A single tryptophan sits among the charged and nonpolar side chains of the site studied here, a patch of helix and loop on a calponin-homology (CH) domain-containing protein from Euteleostomi. The binder is a 112-residue nanobody. All structures and binding effects below are computed, not measured.

Target: MLLDWCRAKTRGYEHVDIQNFSSSWSDGMAFCALVHHFFPEAFDYSQLSPQDRRRNFEVAFSAAETHAECPQLLDVEDMVRMKEPDWKCVYTYIQEFYRCLVQKGLVKTKKS

Starting binder: EVQLVESGGGLVQAGGSLRLSCVASGITIENIYMAWYRQPPGNERDWVATILGRATLYADSVKGRFTVSRDNAKNTLYLQMNSLEPEDTATYYCWDERRGIWGQGTLVTVSS

Predicted starting complex, target first:
């Protein structure tokens, strides 16, 4: 289940307690935590603030594109404008991020 | 001015197929979040399908029967509906989440 995967990969990250694919992602910190889990040298998570939503989205989407080759499918200005993102939008993006990580060998799937 | 115009609805027998079109003007729909919703008679609009880039997501009730796709050259979103059932009877709308814009809808009636 994708939600449980997100929760497991972001366990211990300050300001993040993923409960859904909507309000839990609204300040951008969940995106940052998830990306940082896989690419901890991409940016300094401790310097991020939940209040700086634009920066959080920019850092996360840019790092995901640079290090996982995950296209920046979500627009930073759209994310900032929305009080709360549509869960379908977030879910669909995270599916693509997961797929990119599998392609790069950073997430293992069962093989026969 | 941004407009979304749905077409392709009509009366179809159970088990049949229809392809709906949503032609966009005033925006380019490539790589943006778009969705299909439907409103059964006397009910609220229900989410049907989402497309973001190449990633797609479907409501459980239509998974395996409906396919959302996009033709960037025609700036058109499609919904291919197969194995239609009377429960699929509804007015179908395409949705541009960024602008909060709906089309006027196209009626699909599935008779048994």
């Amino acid at each position: 289940m994708l939600l449980d995967w997100c929760r497991a990969k972001t366990r211990g990250y300050e300001h993040v307690d993923i409960q859904n694919f909507s309000s839990s992602w609204s300040d951008g910190m969940a995106f940052c935590a998830l990306v940082h889990h896989f690419f901890p040298e991409a940016f300094d998570y401790s310097q991020l603030s939940p209040q700086d939503r634009r920066r959080n989205f920019e850092v996360a989407f840019s790092a995901a594109e640079t290090h996982a080759e995950c296209p920046q499918l979500l627009d930073v200005e759209d994310m900032v404008r929305m009080k709360e993102p549509d869960w379908k939008c977030v879910y669909t993006y995270i599916q693509e991020f997961y797929r990119c990580l599998v392609q790069k060998g950073l997430v293992k799937t069962k093989k026969s | 001015e941004v407009q979304l115009v749905e077409s392709g609805g009509g009366l179809v027998q159970a088990g049949g197929s229809l392809r709906l079109s949503c032609v966009a003007s005033g925006i380019t729909i490539e790589n943006i979040y778009m969705a299909w919703y439907r409103q059964p008679p006397g009910n609220e609009r229900d989410w049907v399908a989402t497309i973001l880039g190449r990633a797609t997501l479907y409501a459980d009730s239509v998974k395996g029967r409906f396919t959302v796709s996009r033709d960037n050259a025609k700036n058109t979103l499609y919904l291919q509906m197969n194995s239609l059932e009377p429960e699929d009877t509804a007015t179908y709308y395409c949705w541009d989440e960024r602008r909060g814009i709906w089309g006027q809808g196209t009626l699909v009636t599935v008779s048994s």

Numbering is sequential along each chain, with no antibody scheme. Each variant is built on the incumbent, the best design so far. The starting binder has no reliable predicted placement on the target.

## Variant 1: Y33I+T56N

Compared with the incumbent, the binder carrying Y33I+T56N shows a predicted loss of affinity. CDR1 gives up an aromatic ring and CDR2 gains an amide, but neither design docks convincingly, so contacts cannot explain the loss.

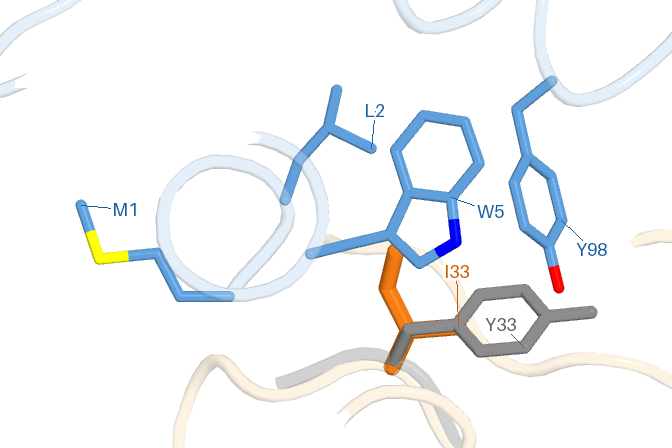
Y33I near target Leu2, Trp5 and Tyr98, with the old binder overlaid on the new pose (old side chain gray, new orange, target blue). Dashes in these pictures mark polar contacts in a single prediction; the text goes by what most predictions agree on, which may be fewer bonds.

## Variant 2: A55M+R98F

In a word, the prediction for A55M+R98F is worse. CDR2 and CDR3 both become more hydrophobic, yet the binder's position stays uncertain and the cause is unclear.

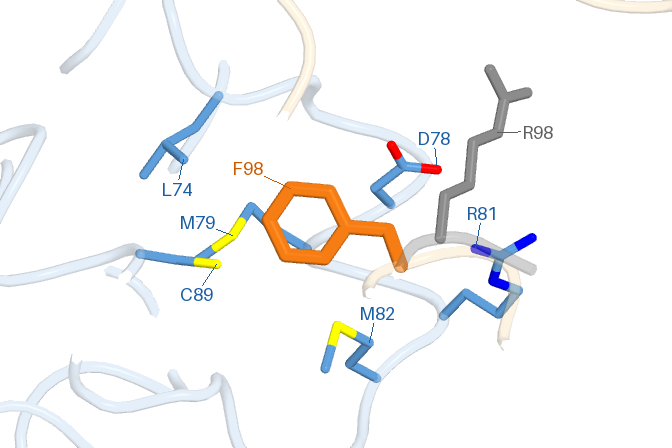
R98F with target Leu74, Asp78, Arg81 and Met82.

## Variant 3: E97M

The E97M change in CDR3 increases predicted affinity. The binder now settles into a defined pose, with its Met97 against target Met82 and Cys89. A flexible nonpolar chain plausibly suits these sulfur-bearing neighbors better than a carboxylate, which is costly to strip of water. E97M is carried forward.

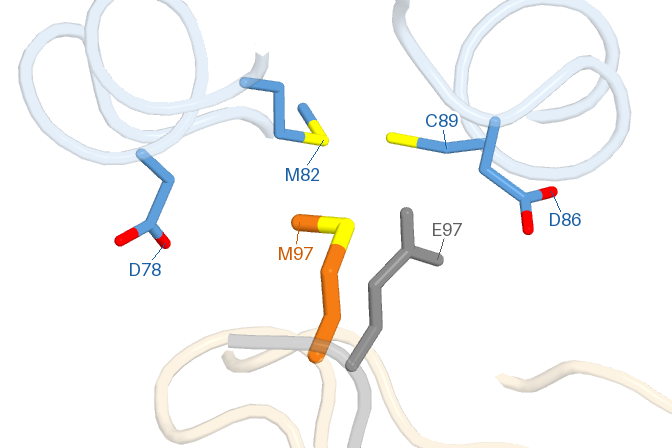
E97M with target Met82 and Cys89.

## Variant 4: R98P

With R98P in place, predicted binding is much weaker than the incumbent's. Binder Arg98 in CDR3 forms a salt bridge with target Asp78. Proline cannot supply that charge and also constrains the backbone, and the model no longer finds a dependable pose.

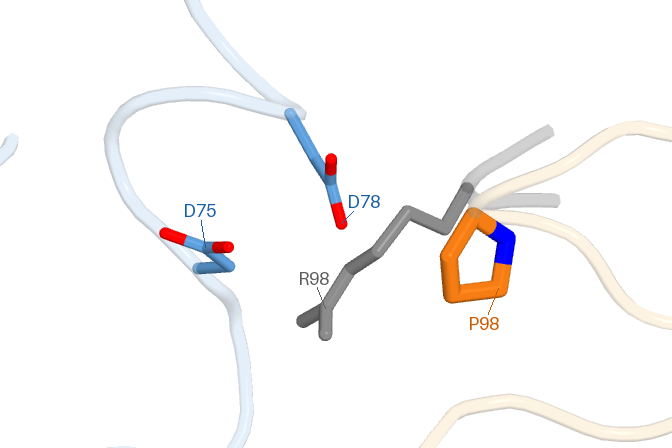
R98P with target Asp75 and Asp78.

## Variant 5: I29L+T50V

For I29L+T50V, the computed call is favorable. Binder position 29 in CDR1 makes no lasting contact before or after. In CDR2, Thr50 only grazes target Lys88 and Thr92, whereas Val50 rests against Lys88, perhaps because a methyl suits the lysine's hydrocarbon stem better than a hydroxyl. Binder Leu52 also shifts from target Leu73 and Leu74 to Cys89. Both mutations are kept, with their separate contributions unknown.

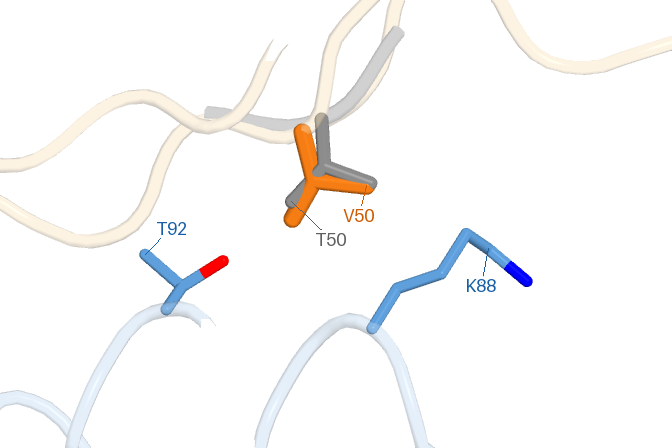
T50V with target Lys88 and Thr92.

## Variant 6: R54G+L57F

Consider R54G+L57F, which is predicted to worsen binding sharply. In the incumbent's CDR2, Arg54 lies against target Pro71 and forms a salt bridge with Glu96, while Leu57 contacts target Lys88 and Tyr91. Glycine removes the bridge and phenylalanine adds bulk, and either could unsettle the pose.

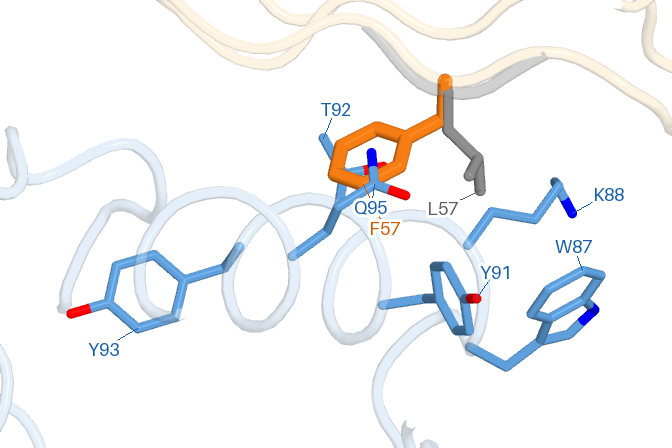
L57F overlaid on the earlier pose, with target Lys88 and Tyr91.

## Variant 7: G53A+L57Q

Relative to the incumbent, G53A+L57Q shows a large loss of predicted affinity. Binder Gly53 just brushes target Leu73, and alanine may restrict the CDR2 backbone there. Glutamine brings a polar tip to Leu57's place beside target Lys88 and Tyr91. The variant's placement is unreliable.

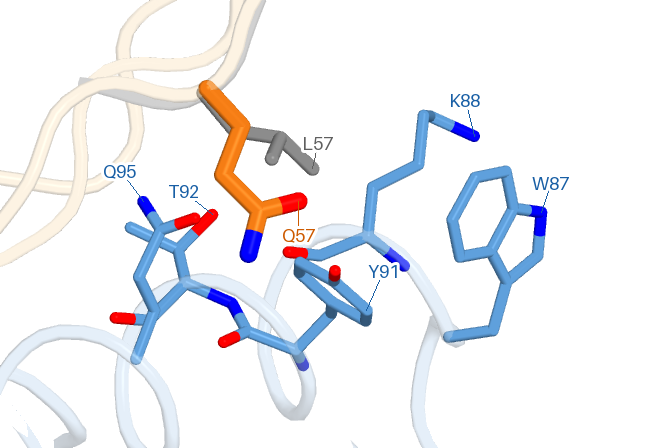
L57Q overlaid on the earlier pose, with target Lys88 and Tyr91.

## Variant 8: V50R+L57I

Summed up briefly, the forecast for V50R+L57I is much worse. Binder Val50 and Leu57 both lean on target Lys88. Arginine could crowd and repel that lysine, while isoleucine moves the side-chain branch toward the backbone. No clear docking survives.

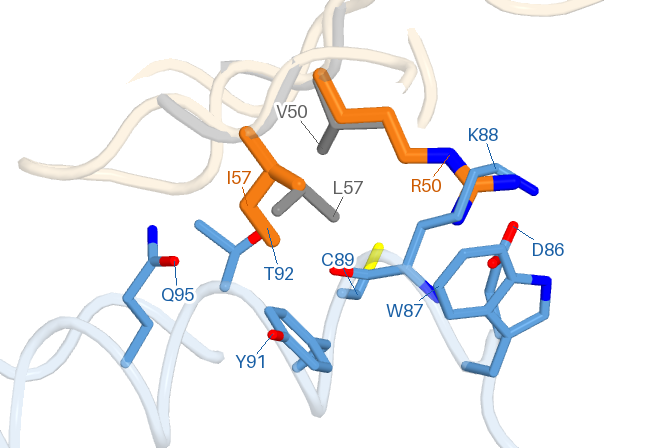
V50R+L57I overlaid on the earlier pose, with target Trp87, Lys88 and Tyr91.

## Variant 9: Y33F

The Y33F change in CDR1 greatly decreases modelled affinity. Binder Tyr33 touches target Cys89, and removing only its hydroxyl leaves the pose in doubt. That suggests the hydroxyl matters, although the incumbent's contacts show no hydrogen bond to explain why.

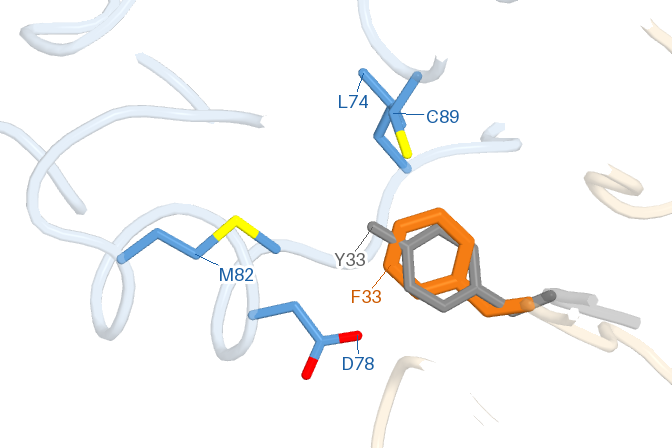
Y33F with target Leu74, Asp78 and Cys89.

## Variant 10: L52P+L57V

With L52P+L57V in place, binding is expected to be far weaker. Binder Leu52 covers target Cys89 and Thr92, and Leu57 reaches Lys88 and Tyr91. Both replacements have less reach, and proline may distort CDR2, which could account for the unresolved pose.

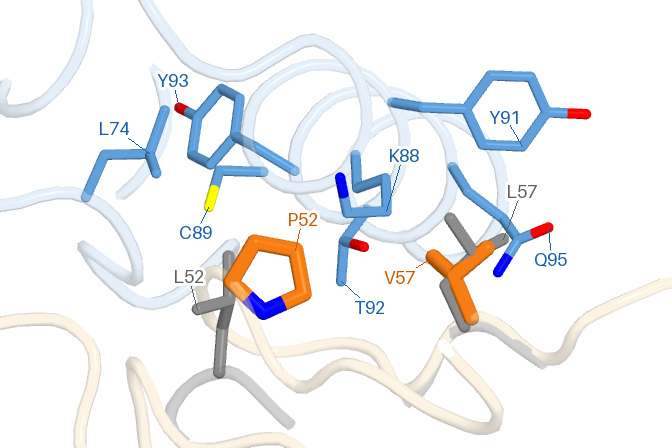
L52P+L57V overlaid on the earlier pose, with target Lys88, Cys89, Tyr91 and Thr92.

## Variant 11: R54A

On predicted binding, the verdict for R54A is unfavorable. Binder Ala54 keeps neither the arginine's contact with target Pro71 nor its salt bridge with Glu96. The binder still docks, and its Tyr33 picks up target Leu74, so the arginine appears to help without being essential to the pose.

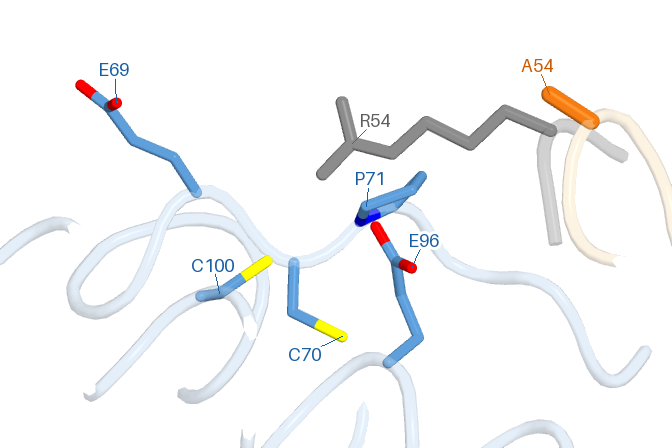
R54A with target Pro71 and Glu96.

## Variant 12: Y33R+L52F

Take Y33R+L52F, which worsens computed binding severely. Binder Tyr33 and Leu52 share target Cys89, and Leu52 also meets Thr92. A charge and a larger ring may both fit this patch poorly, and the model cannot place the variant with assurance.

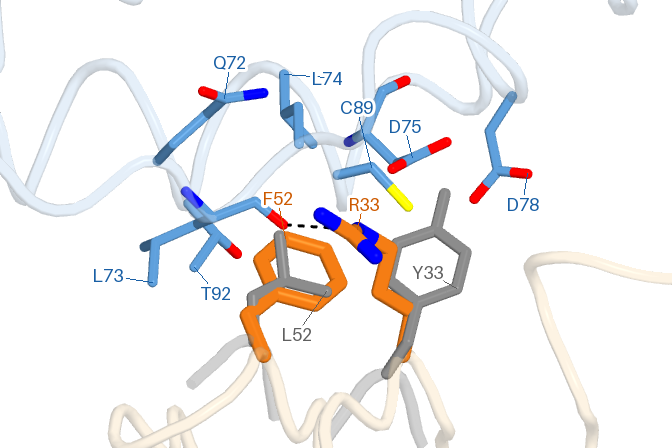
Y33R+L52F with target Leu74, Cys89 and Thr92.

## Variant 13: L52A+R98K

Against the incumbent, L52A+R98K shows a steep drop in predicted affinity. Alanine strips away most of the binder side chain covering target Cys89 and Thr92. Lysine keeps the charge facing target Asp78 but has a shorter reach. The pose becomes uncertain, and neither mutation can be blamed alone.

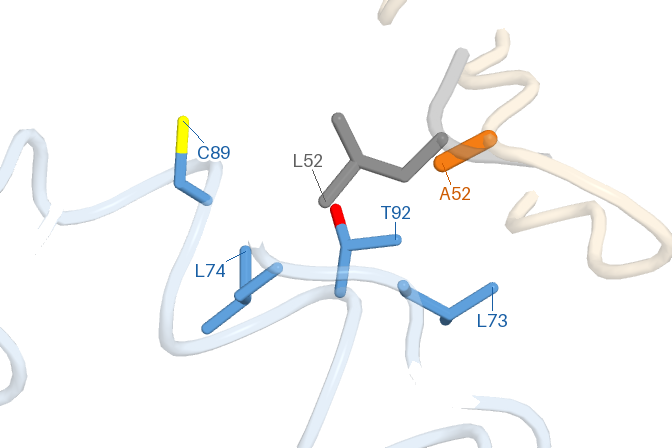
L52A with target Leu73, Cys89 and Thr92.

## Variant 14: Y33L+R54W

The short version for Y33L+R54W is much worse, by prediction. The binder loses both its phenol ring beside target Cys89 and its positive charge beside Glu96, and no longer docks reliably. This agrees with the losses from changing each position singly.

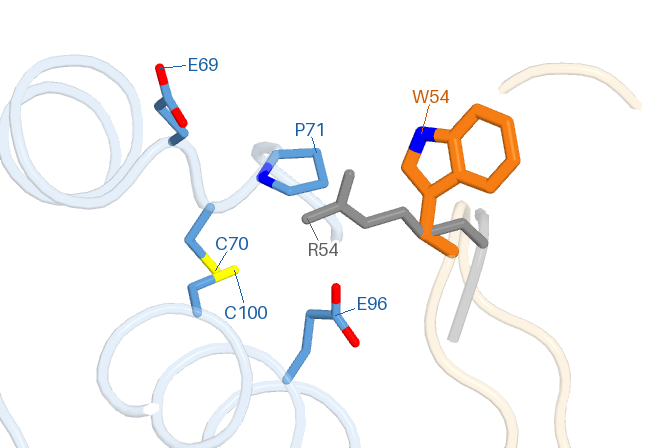
R54W overlaid on the earlier pose, with target Pro71 and Glu96.

## Variant 15: R98D

Within CDR3, the R98D change strongly decreases predicted affinity. An acid replaces the binder arginine paired with target Asp78, and no trustworthy pose remains. Repulsion is plausible, though proline's similar result suggests that losing the arginine may be enough.

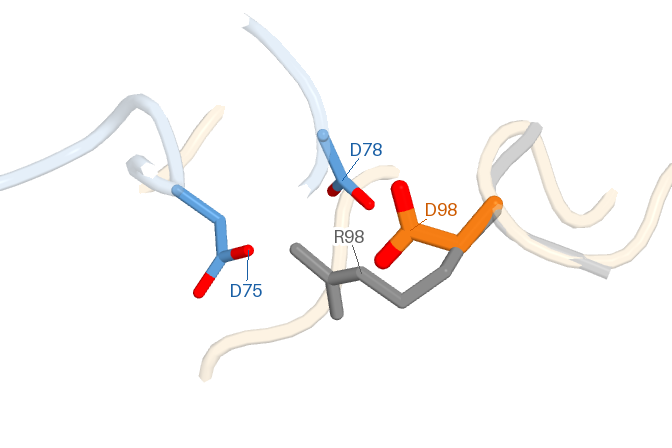
R98D overlaid on the earlier pose, with target Asp75 and Asp78.

## Variant 16: R99N+G100R

With R99N+G100R in place, predicted binding is stronger than the incumbent's. Neither CDR3 position had a persistent contact, and binder Asn99 still has none. Binder Arg100 takes over the salt bridge to target Asp78 from Arg98 and lies along target Arg81 despite their like charges. Binder Tyr33 leaves target Cys89 for Leu74 and Asp75 and hydrogen-bonds to Asp78. This richer polar network may explain the gain, though the mutations are not tested apart. Both are kept.

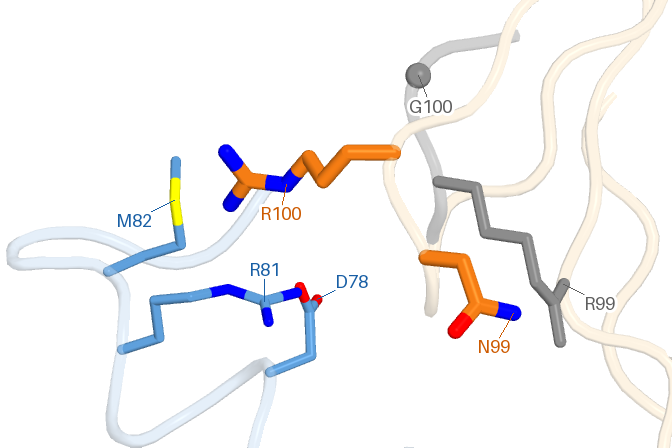
R99N+G100R with target Asp78, Arg81 and Met82.

## Variant 17: L52I+L57K

For L52I+L57K, the modelled call is strongly unfavorable. Binder Leu52 now spans target Leu73, Cys89 and Thr92, a fit that isoleucine's branching may disturb. Lysine at binder position 57 would bring like charge toward target Lys88, where leucine also met Tyr91. The docking becomes indeterminate.

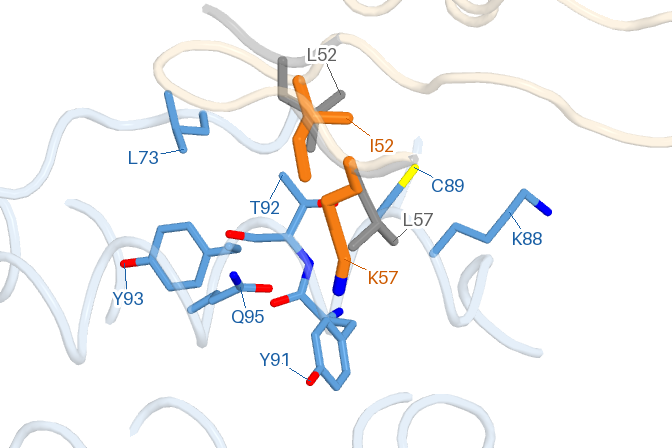
L52I+L57K overlaid on the earlier pose, with target Leu73, Lys88, Cys89 and Tyr91.

## The resulting design

The best design is variant 16, carrying I29L+T50V+E97M+R99N+G100R. Its predicted binding is far better than the starting binder's, and its interface is modelled with confidence.

Final binder: EVQLVESGGGLVQAGGSLRLSCVASGITLENIYMAWYRQPPGNERDWVAVILGRATLYADSVKGRFTVSRDNAKNTLYLQMNSLEPEDTATYYCWDMRNRIWGQGTLVTVSS

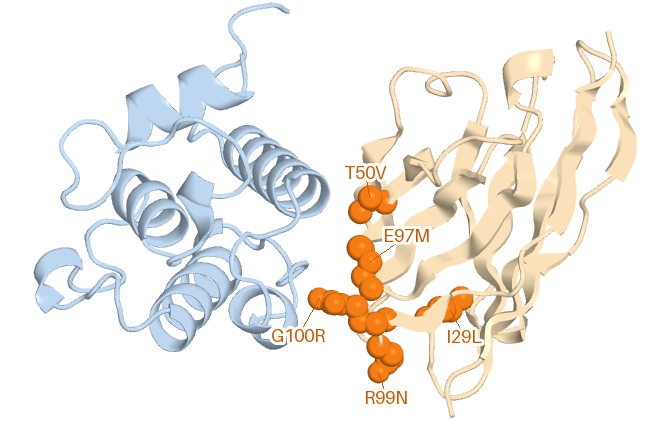
The final complex, with the target pale blue, the binder pale orange and the mutated side chains as orange spheres.

## What this target wants

The predictions favor a nonpolar center. Binder Met97 and Leu52 cover target Cys89, while Val50, Leu57 and framework Trp47 gather around target Lys88, with Trp47 also meeting target Trp87. Methionine at 97 is the only gain isolated by a single mutation. Every variant replacing Leu52 or Leu57 fares much worse, but each carries two mutations, so the case for leucine is indirect.

Around that center, the predictions favor arginines facing the target's acids. Binder Arg54 pairs with Glu96, Arg100 with Asp78, and Arg98 with Asp75 while also making a backbone hydrogen bond with target Arg81. The nearby target Arg99 and Arg81 appear tolerable as like-charged neighbors of binder Arg54 and Arg100. Binder position 33 favors tyrosine, which ends up hydrogen-bonded to target Asp78.

The models argue against an acid at binder position 97 or 98, proline at 98, trimming Arg54, and removing the Tyr33 hydroxyl. Less directly, they also discourage positive charge facing target Lys88 and reshaping the CDR2 leucines.